# A minibinder against a Schaedlerella flavin reductase family protein

Let's begin with the surface that the binder covered: a patch of loops and adjoining helical residues on a flavin reductase family protein from Schaedlerella. It offered a mixture of tyrosine rings, polar side chains and acidic groups to a minibinder of 67 residues.

Here is the target: MNKKQFMDLPDGIKEEWWGFHWLEHVTAIPAPLALVTGYKENGLANGTMQSWFCFSSVKHFYCIFGSVNKYTHMYEIASGKRQLVINFPDRACLENCMATVKNNSYEIDELSASGLHYHDGSNVKAPVVEECFLNLECEVEWEKELFEGSDHVALCVRIVWESLRLGISNY

And here is the starting binder: MTKSERMIASLYDLAVGGEPGHLEFHAKKKGMTKEEILEIAKKVKKKLNYSEENFQKFIKILDEIFA

Here is the predicted structure of the unmutated complex.
């Protein structure tokens, strides 16, 4: 595996499993799924499912996540308006959050099309998803290409506001 | 790969992965025809060794975008 090989394939491991590279399977550590939201340049809401979040609280509260593909609506928001919300779903709204993956035409409100409700953030101009139990309002601090010329970046965001709902509306 | 091929490779992965709206957006923004995209995608398929199954899925998505 010339251009994809980072280490030798371990004995007894297939190169690919269920369409994923073996490295993805052996590094599949449990991580939360979250819906990252923002307003597109046309004012319509975007939602992107994301995982692999790393938090750090040195001086400010930061989150690093990715990778984010430069050809996504999320990247245009992150590099343009630089304001977004990280929304953590419970099981009750997870399928609605997942629907944003396919409901991603530029010309639609992806959150409403997916059966989600939202309001503007308290500190950022980005959608806060009402069905999610934790909402982190963020400003993009920096982006870094995974390597020089990569179409993928890591994003570092500074968390500027937090909303936590202790009671779930469906109980 | 060329710049156009890298762009189509990214949009292919996004579309086949269930996010077709990015392909639609960039294709329209650049004024690309379905035929132009498909021609580049055939080159990318060969270079990156895409499965025939995924390539047919991509063609279906492309047809839907330009319907």
């Amino acid at each position: 595996m010339n251009k994809k090989q980072f280490m030798d394939l371990p004995d007894g491991i297939k190169e690919e499993w269920w369409g994923f590279h073996w490295l993805e399977h052996v590094t599949a550590i449990p991580a939360p799924l979250a819906l990252v939201t923002g307003y597109k340049e046309n004012g319509l809401a975007n939602g992107t499912m994301q995982s692999w979040f790393c938090f750090s609280s040195v001086k400010h509260f930061y989150c690093i996540f990715g990778s984010v593909n430069k050809y996504t609506h999320m990247y245009e928001i992150a590099s343009g308006k630089r304001q977004l919300v990280i929304n953590f779903p419970d099981r009750a709204c997870l399928e609605n959050c997942m629907a944003t993956v396919k409901n991603n035409s530029y010309e639609i409100d992806e959150l409403s099309a997916s059966g989600l409700h939202y309001h503007d953030g308290s500190n950022v101009k980005a959608p806060v998803v009402e069905e999610c139990f934790l909402n982190l309002e963020c400003e993009v601090e920096w982006e870094k290409e995974l390597f020089e010329g990569s179409d993928h970046v890591a994003l570092c965001v500074r968390i500027v506001w937090e909303s936590l709902r202790l009671g779930i509306s469906n109980y | 790969m060329t710049k156009s091929e890298r762009m189509i490779a990214s949009l292919y992965d996004l579309a086949v992965g269930g996010e077709p709206g990015h392909l639609e957006f960039h294709a329209k923004k650049k004024g690309m025809t379905k035929e132009e995209i498909l021609e580049i995608a055939k080159k990318v398929k060969k270079k990156l060794n895409y499965s025939e199954e995924n390539f047919q899925k991509f063609i279906k998505i492309l047809d839907e975008i330009f319907a």

All structures and binding effects here were computed, not measured, and may be mistaken.

The binder's first helix laid Met7, Ser10 and Leu14 against target Tyr71, and its loop residue Glu19 touched target Val101. From the second helix, Gly21, His22, Phe25 and His26 spanned the surface between target Tyr71 and Tyr106. I'll compare each mutant with the reference, meaning the best design up to that point.

## P20L and G21N

P20L and G21N in the binder, when compared with the reference, produced much looser predicted binding. At the start of the second helix, Pro20 had grazed target Lys102 and Asn104, while the Gly21 backbone had hydrogen-bonded to Asn104. The mutant could not be placed reliably on the target, and we cannot divide the blame between its mutations.

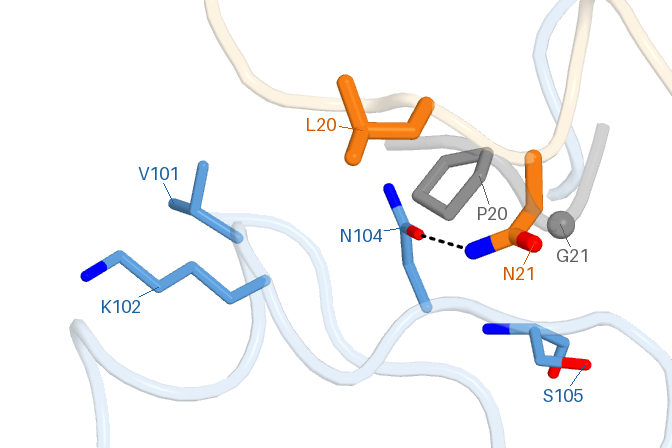
G21N and P20L near target Val101, Lys102, Asn104 and Ser105, with old side chains gray, new ones orange and target residues blue. Here and below, any dashes link polar atoms that lie close in one sampled model; the text follows the consensus of the predictions, so the two can differ.

## E19D

The E19D mutant was predicted to bind less avidly than the reference. Binder Glu19 had rested against target Val101; with aspartate, no trustworthy complex emerged. Aspartate keeps the charge but is one carbon shorter, so reach may have mattered in this loop.

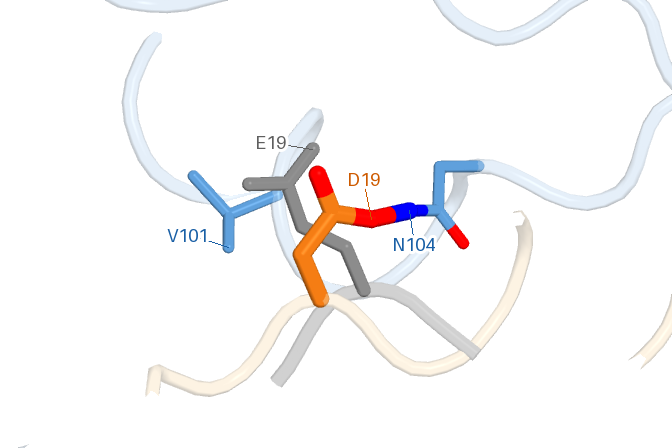
E19D beside target Val101 and Asn104.

## E19Q and E24L

The computed effect of E19Q and E24L on binding, judged against the reference, was a large reduction. Binder Glu19 had leaned on target Val101, and Glu24, in the second helix, had only brushed target Ser105. Both mutations removed a negative charge, but without a dependable bound structure the cause remained open.

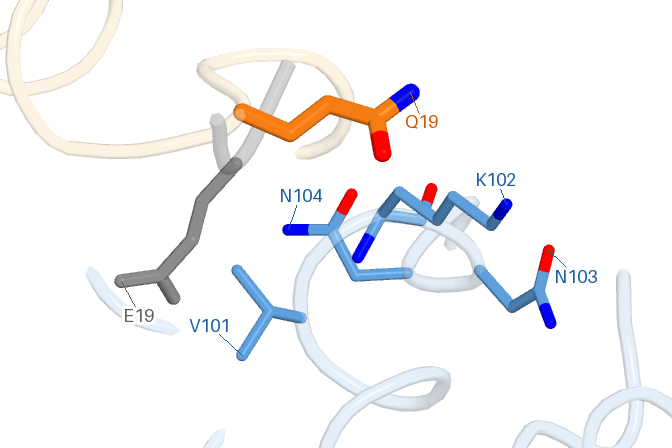
E19Q, with the mutant superimposed on the earlier pose, near target Val101, Lys102, Asn103 and Asn104.

## L14M and G21R

The binder bearing L14M and G21R was modelled as engaging the target far less tightly than the reference did. Binder Leu14 had nestled against target Asn69, Tyr71 and Thr72, and Gly21 had bonded to target Asn104. A long arginine could have obstructed that close approach, although the mutant's placement was uncertain and methionine may have contributed.

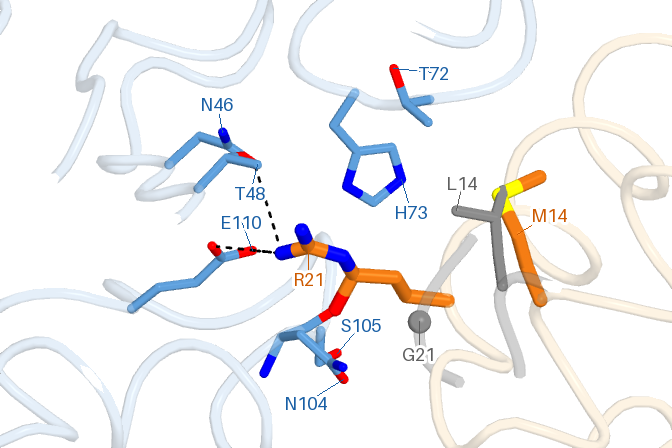
G21R and L14M, with target residues including Thr72, His73, Asn104 and Ser105.

## H26F

H26F, when compared with the reference, produced roughly equivalent predicted binding. Binder His26 had lain against target Tyr71 and hydrogen-bonded to its backbone. Phenylalanine could not make that bond, but its ring contacted target Tyr71, Thr72 and Glu76. Meanwhile, binder Ser10 lost its bond to target Asp151, and Leu14 left target Asn69 and Tyr71. Gains and losses apparently cancelled, and the reference kept histidine.

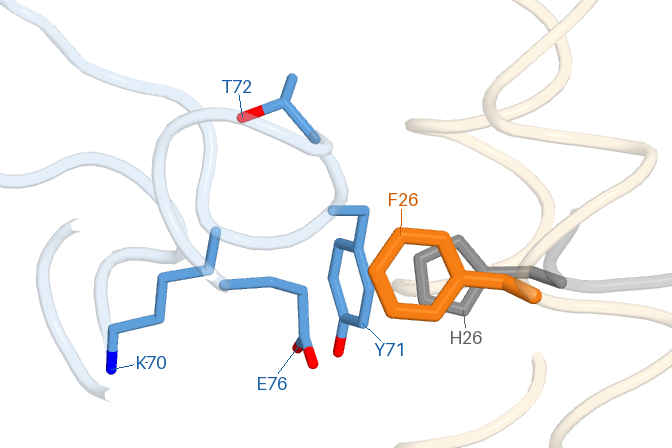
H26F beside target Lys70, Tyr71, Thr72 and Glu76.

## H22N

The H22N mutant was expected to bind about as well as the reference. Binder His22 had pressed against target Thr72 and His73, with hydrogen bonds to the His73 backbone and to Asn104. Asparagine retained the Thr72 contact and the backbone bond, which suggests that a smaller polar group could do the essential work. The starting design remained the reference.

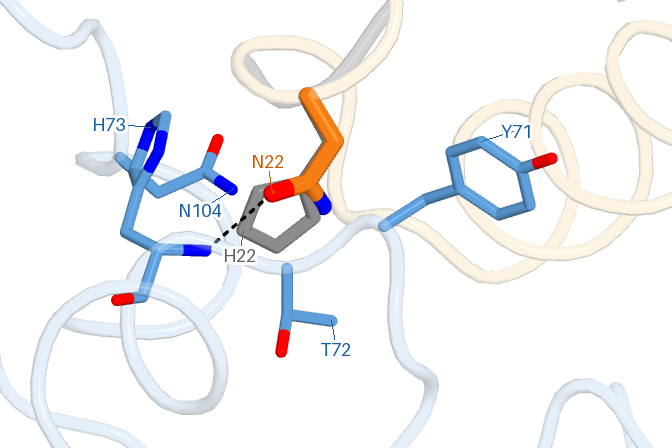
H22N among target Tyr71, Thr72, His73 and Asn104.

## G21L

The predicted effect of G21L on binding, judged against the reference, was a steep reduction. Here the glycine changed alone, so we can assign the loss. Its backbone had bonded to target Asn104, whereas the leucine mutant found no convincing position. Having no side chain, glycine probably permitted a close approach or a backbone shape that larger residues disturbed.

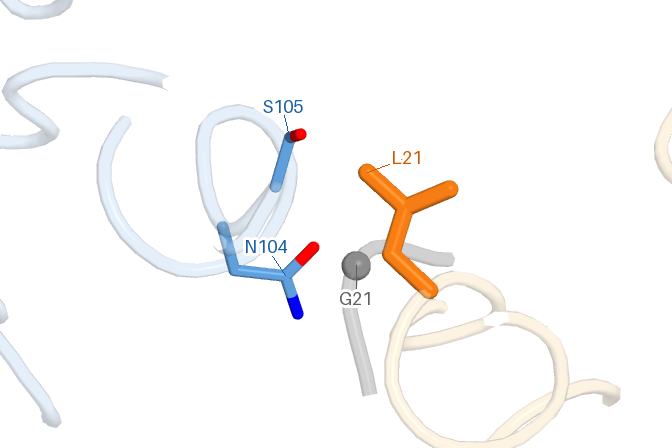
G21L next to target Asn104 and Ser105.

## F25W

The binder bearing F25W was predicted to engage the target more tightly than the reference did. In the second helix, Phe25 had covered target Glu76 and Tyr106. Tryptophan kept those partners and extended to target Thr72 and His73. Its broader ring system plausibly buried more surface, outweighing a lost contact between binder Leu14 and target Tyr71. This mutant became the reference.

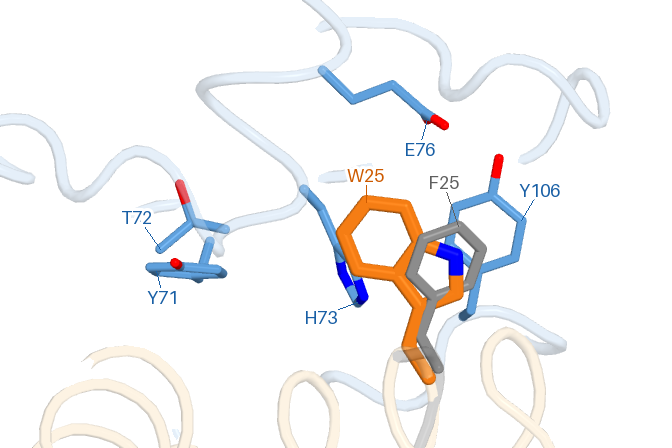
F25W among target Tyr71, Thr72, His73, Glu76 and Tyr106.

## R6L and H22N

R6L and H22N, when compared with the reference, produced far looser computed binding. In the reference, Arg6 of the first helix formed a salt bridge with target Asp151 and a hydrogen bond to the backbone of target Gly149. A leucine side chain can do neither, and no reliable complex was obtained. Because H22N had been tolerated earlier, suspicion fell on R6L, although H22N was never tested alone alongside Trp25.

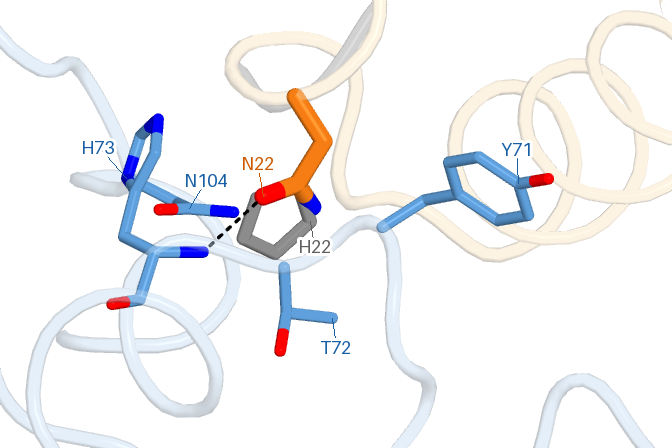
H22N in the double mutant, near target Tyr71, Thr72, His73 and Asn104.

## L14W and H22Q

The mutant with L14W and H22Q was predicted to bind much less avidly than the reference. Binder Leu14 had sat against target Asn69 and Thr72, and His22 had bonded to target His73 and Asn104. Tryptophan may have been too bulky, or glutamine poorly shaped for those bonds; the modelled complex was too uncertain to tell us.

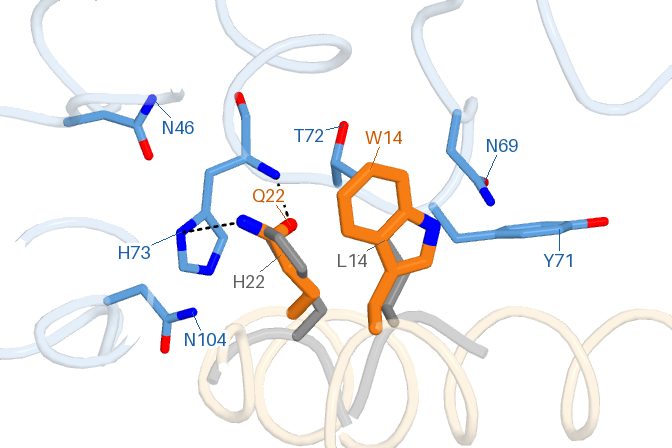
H22Q and L14W, with target residues including Asn69, Thr72, His73 and Asn104.

## S10N

The modelled effect of S10N on binding, judged against the reference, was an improvement. Binder Ser10 had touched target Tyr71 and hydrogen-bonded to target Asp151. Asparagine preserved this, added a hydrogen bond to target Asn69, and settled against Asn69 and Asp151. Its amide reaches farther than a serine hydroxyl and can both donate and accept, which probably suited this polar corner. S10N joined F25W in the reference.

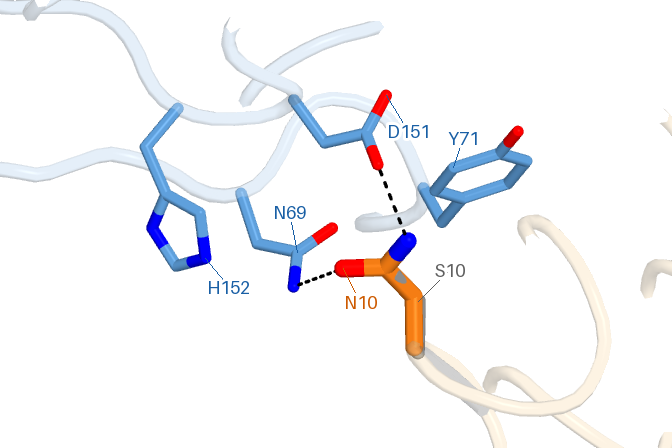
S10N beside target Asn69, Tyr71, Asp151 and His152.

## R6F and S51E

The binder bearing R6F and S51E was expected to engage the target less tightly than the reference did. Phenylalanine gave up the bonds from Arg6 to target Gly149 and Asp151, and merely skimmed target Tyr71 and Asp151. Binder position 51, in a loop, made no lasting contact before or after. The lost arginine was thus the likelier cause, though it was not isolated.

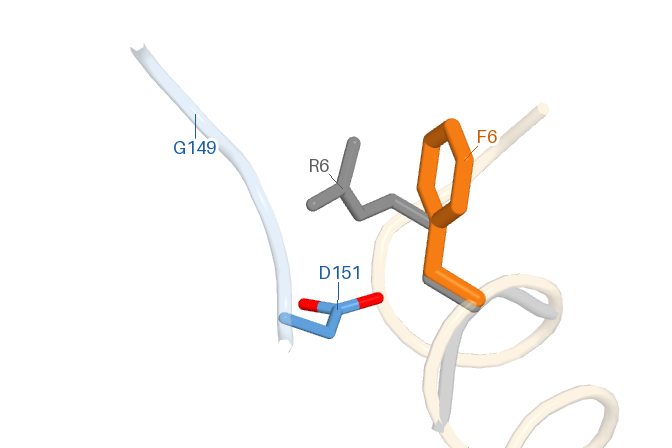
R6F near target Gly149 and Asp151.

## N10Y and E19S

N10Y and E19S, when compared with the reference, produced much looser modelled binding. Tyr10 lay against target Asn69 and Thr72, but lacked the asparagine's hydrogen bonds to Asn69 and Asp151. Binder Arg6 also lost its bond to target Gly149, and Leu14 came away from Asn69 and Thr72, as though the large ring had displaced the first helix. Ser19 kept touching target Val101 and gained hydrogen bonds to its backbone and to target Asn104, so the contacts pointed more toward N10Y.

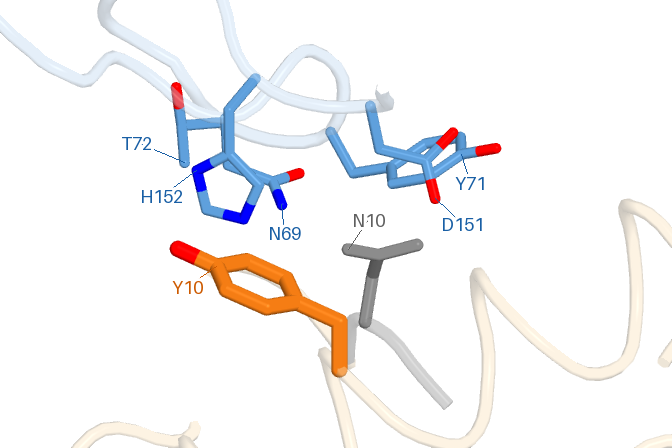
N10Y among target Asn69, Tyr71, Thr72, Asp151 and His152.

## R6I and L14Q

The mutant with R6I and L14Q was computed to bind far less avidly than the reference. Isoleucine removed the charge that had paired with target Asp151, while glutamine put a polar group where leucine had met target Asn69 and Thr72. Either could have unsettled the first helix, and there was no credible bound arrangement to inspect.

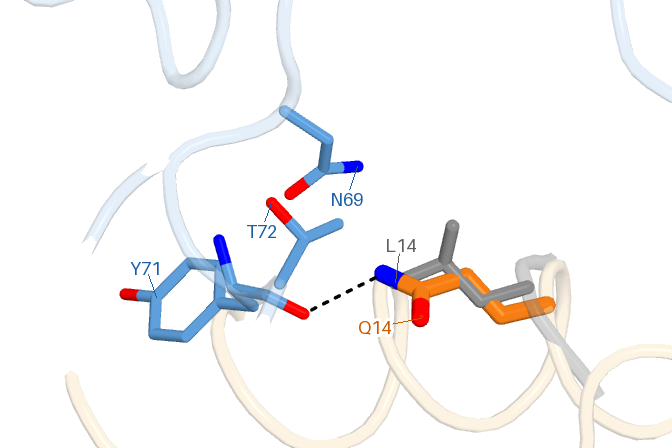
L14Q beside target Asn69, Tyr71 and Thr72.

## G21T and W25S

The predicted effect of G21T and W25S on binding, judged against the reference, was a large reduction. Thr21 touched target Asn104 and Ser105 and bonded to the Asn104 backbone. Ser25 bonded to target His73 and still touched His73 and Tyr106, but no longer reached Thr72 or Glu76.

Elsewhere, binder Lys29 gained a salt bridge to target Glu76 and Leu14 regained target Tyr71, while Glu19 and His26 stopped resting on target Val101 and Tyr71, respectively. Notice that the new contacts did not rescue the design. Losing the broad ring, the glycine or both presumably cost more.

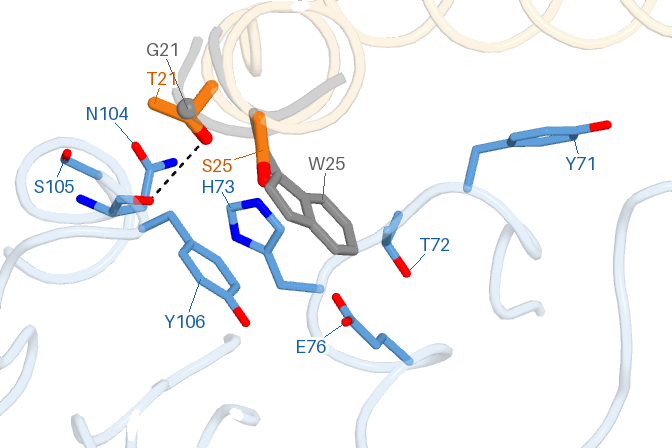
W25S and G21T, with target residues including His73, Glu76, Asn104 and Tyr106.

## V16I and P20K

The binder bearing V16I and P20K was predicted to engage the target more tightly than the reference did. Position 16, in the first helix, had no persistent target contact with either residue. Where Pro20 had only grazed target Lys102 and Asn104, Lys20 hydrogen-bonded to Asn104 through its backbone. Proline lacks a backbone NH, so replacing it may have enabled that bond, although V16I could have helped indirectly. Both mutations were carried forward.

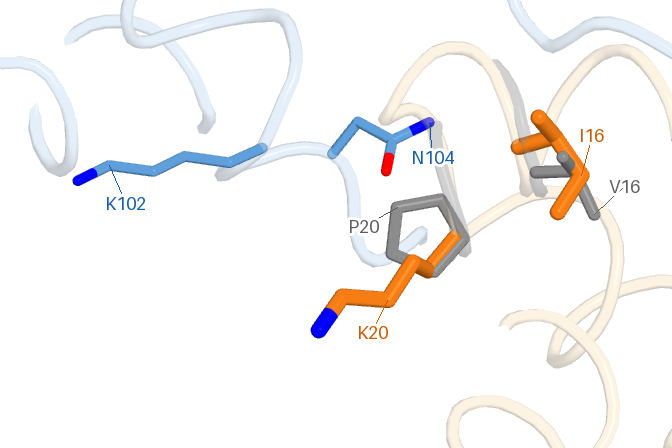
P20K and V16I, shown with target Lys102 and Asn104.

## N10S

N10S, when compared with the reference, produced looser predicted binding. The restored serine touched only target Tyr71, without the asparagine's bonds to target Asn69 and Asp151. A new salt bridge between binder Lys28 and target Glu107 evidently did not compensate. This supported our earlier reading of the amide, and Asn10 stayed.

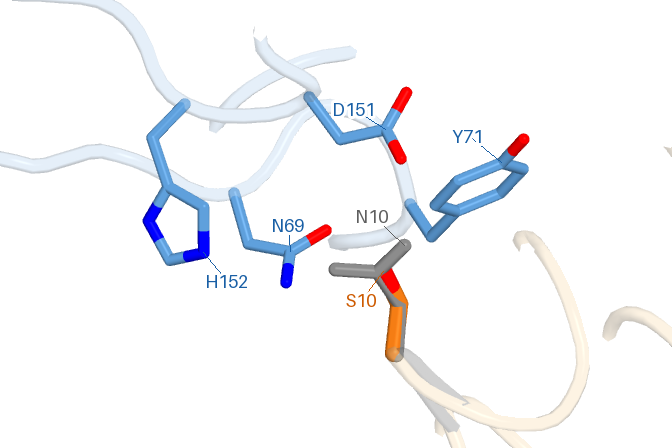
N10S beside target Asn69, Tyr71, Asp151 and His152.

## S10N, V16I, P20K and F25W together

The best design carried these four mutations, and its predicted binding was far better than that of the starting binder, with a confidently modelled interface.

Here is its sequence: MTKSERMIANLYDLAIGGEKGHLEWHAKKKGMTKEEILEIAKKVKKKLNYSEENFQKFIKILDEIFA

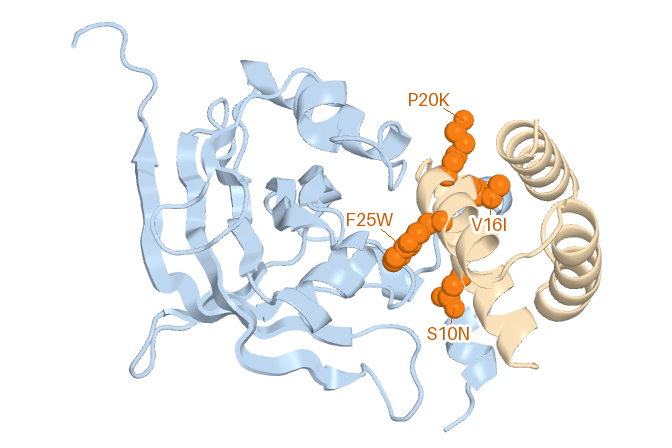
The whole final complex, with the target pale blue, the binder pale orange and the side chains changed from the start as orange spheres.

So what did this target want from a binder? Along the first helix, the predictions favored a positive arginine at position 6 facing target Asp151, and an asparagine at 10 linking target Asn69 and Asp151. Beside them sat nonpolar side chains of moderate size, Met7 on target Tyr71 and Leu14 on target Asn69 and Thr72.

Around the start of the second helix, they favored glutamate over aspartate at 19, against target Val101, and a backbone able to bond to target Asn104, as supplied by Lys20 and Gly21. Farther along, they favored a broad tryptophan at 25, covering target Thr72, His73, Glu76 and Tyr106. In the starting background, position 22 accepted histidine or asparagine as a partner for the target's His73 backbone, and position 26 accepted a histidine or phenylalanine ring against target Tyr71.

The clearest things to avoid, according to the predictions, were bulk at 21, a shorter acid at 19 and a return to serine at 10. Paired mutations also warned, less directly, against nonpolar residues at 6, tyrosine at 10, replacing Leu14 and shrinking Trp25.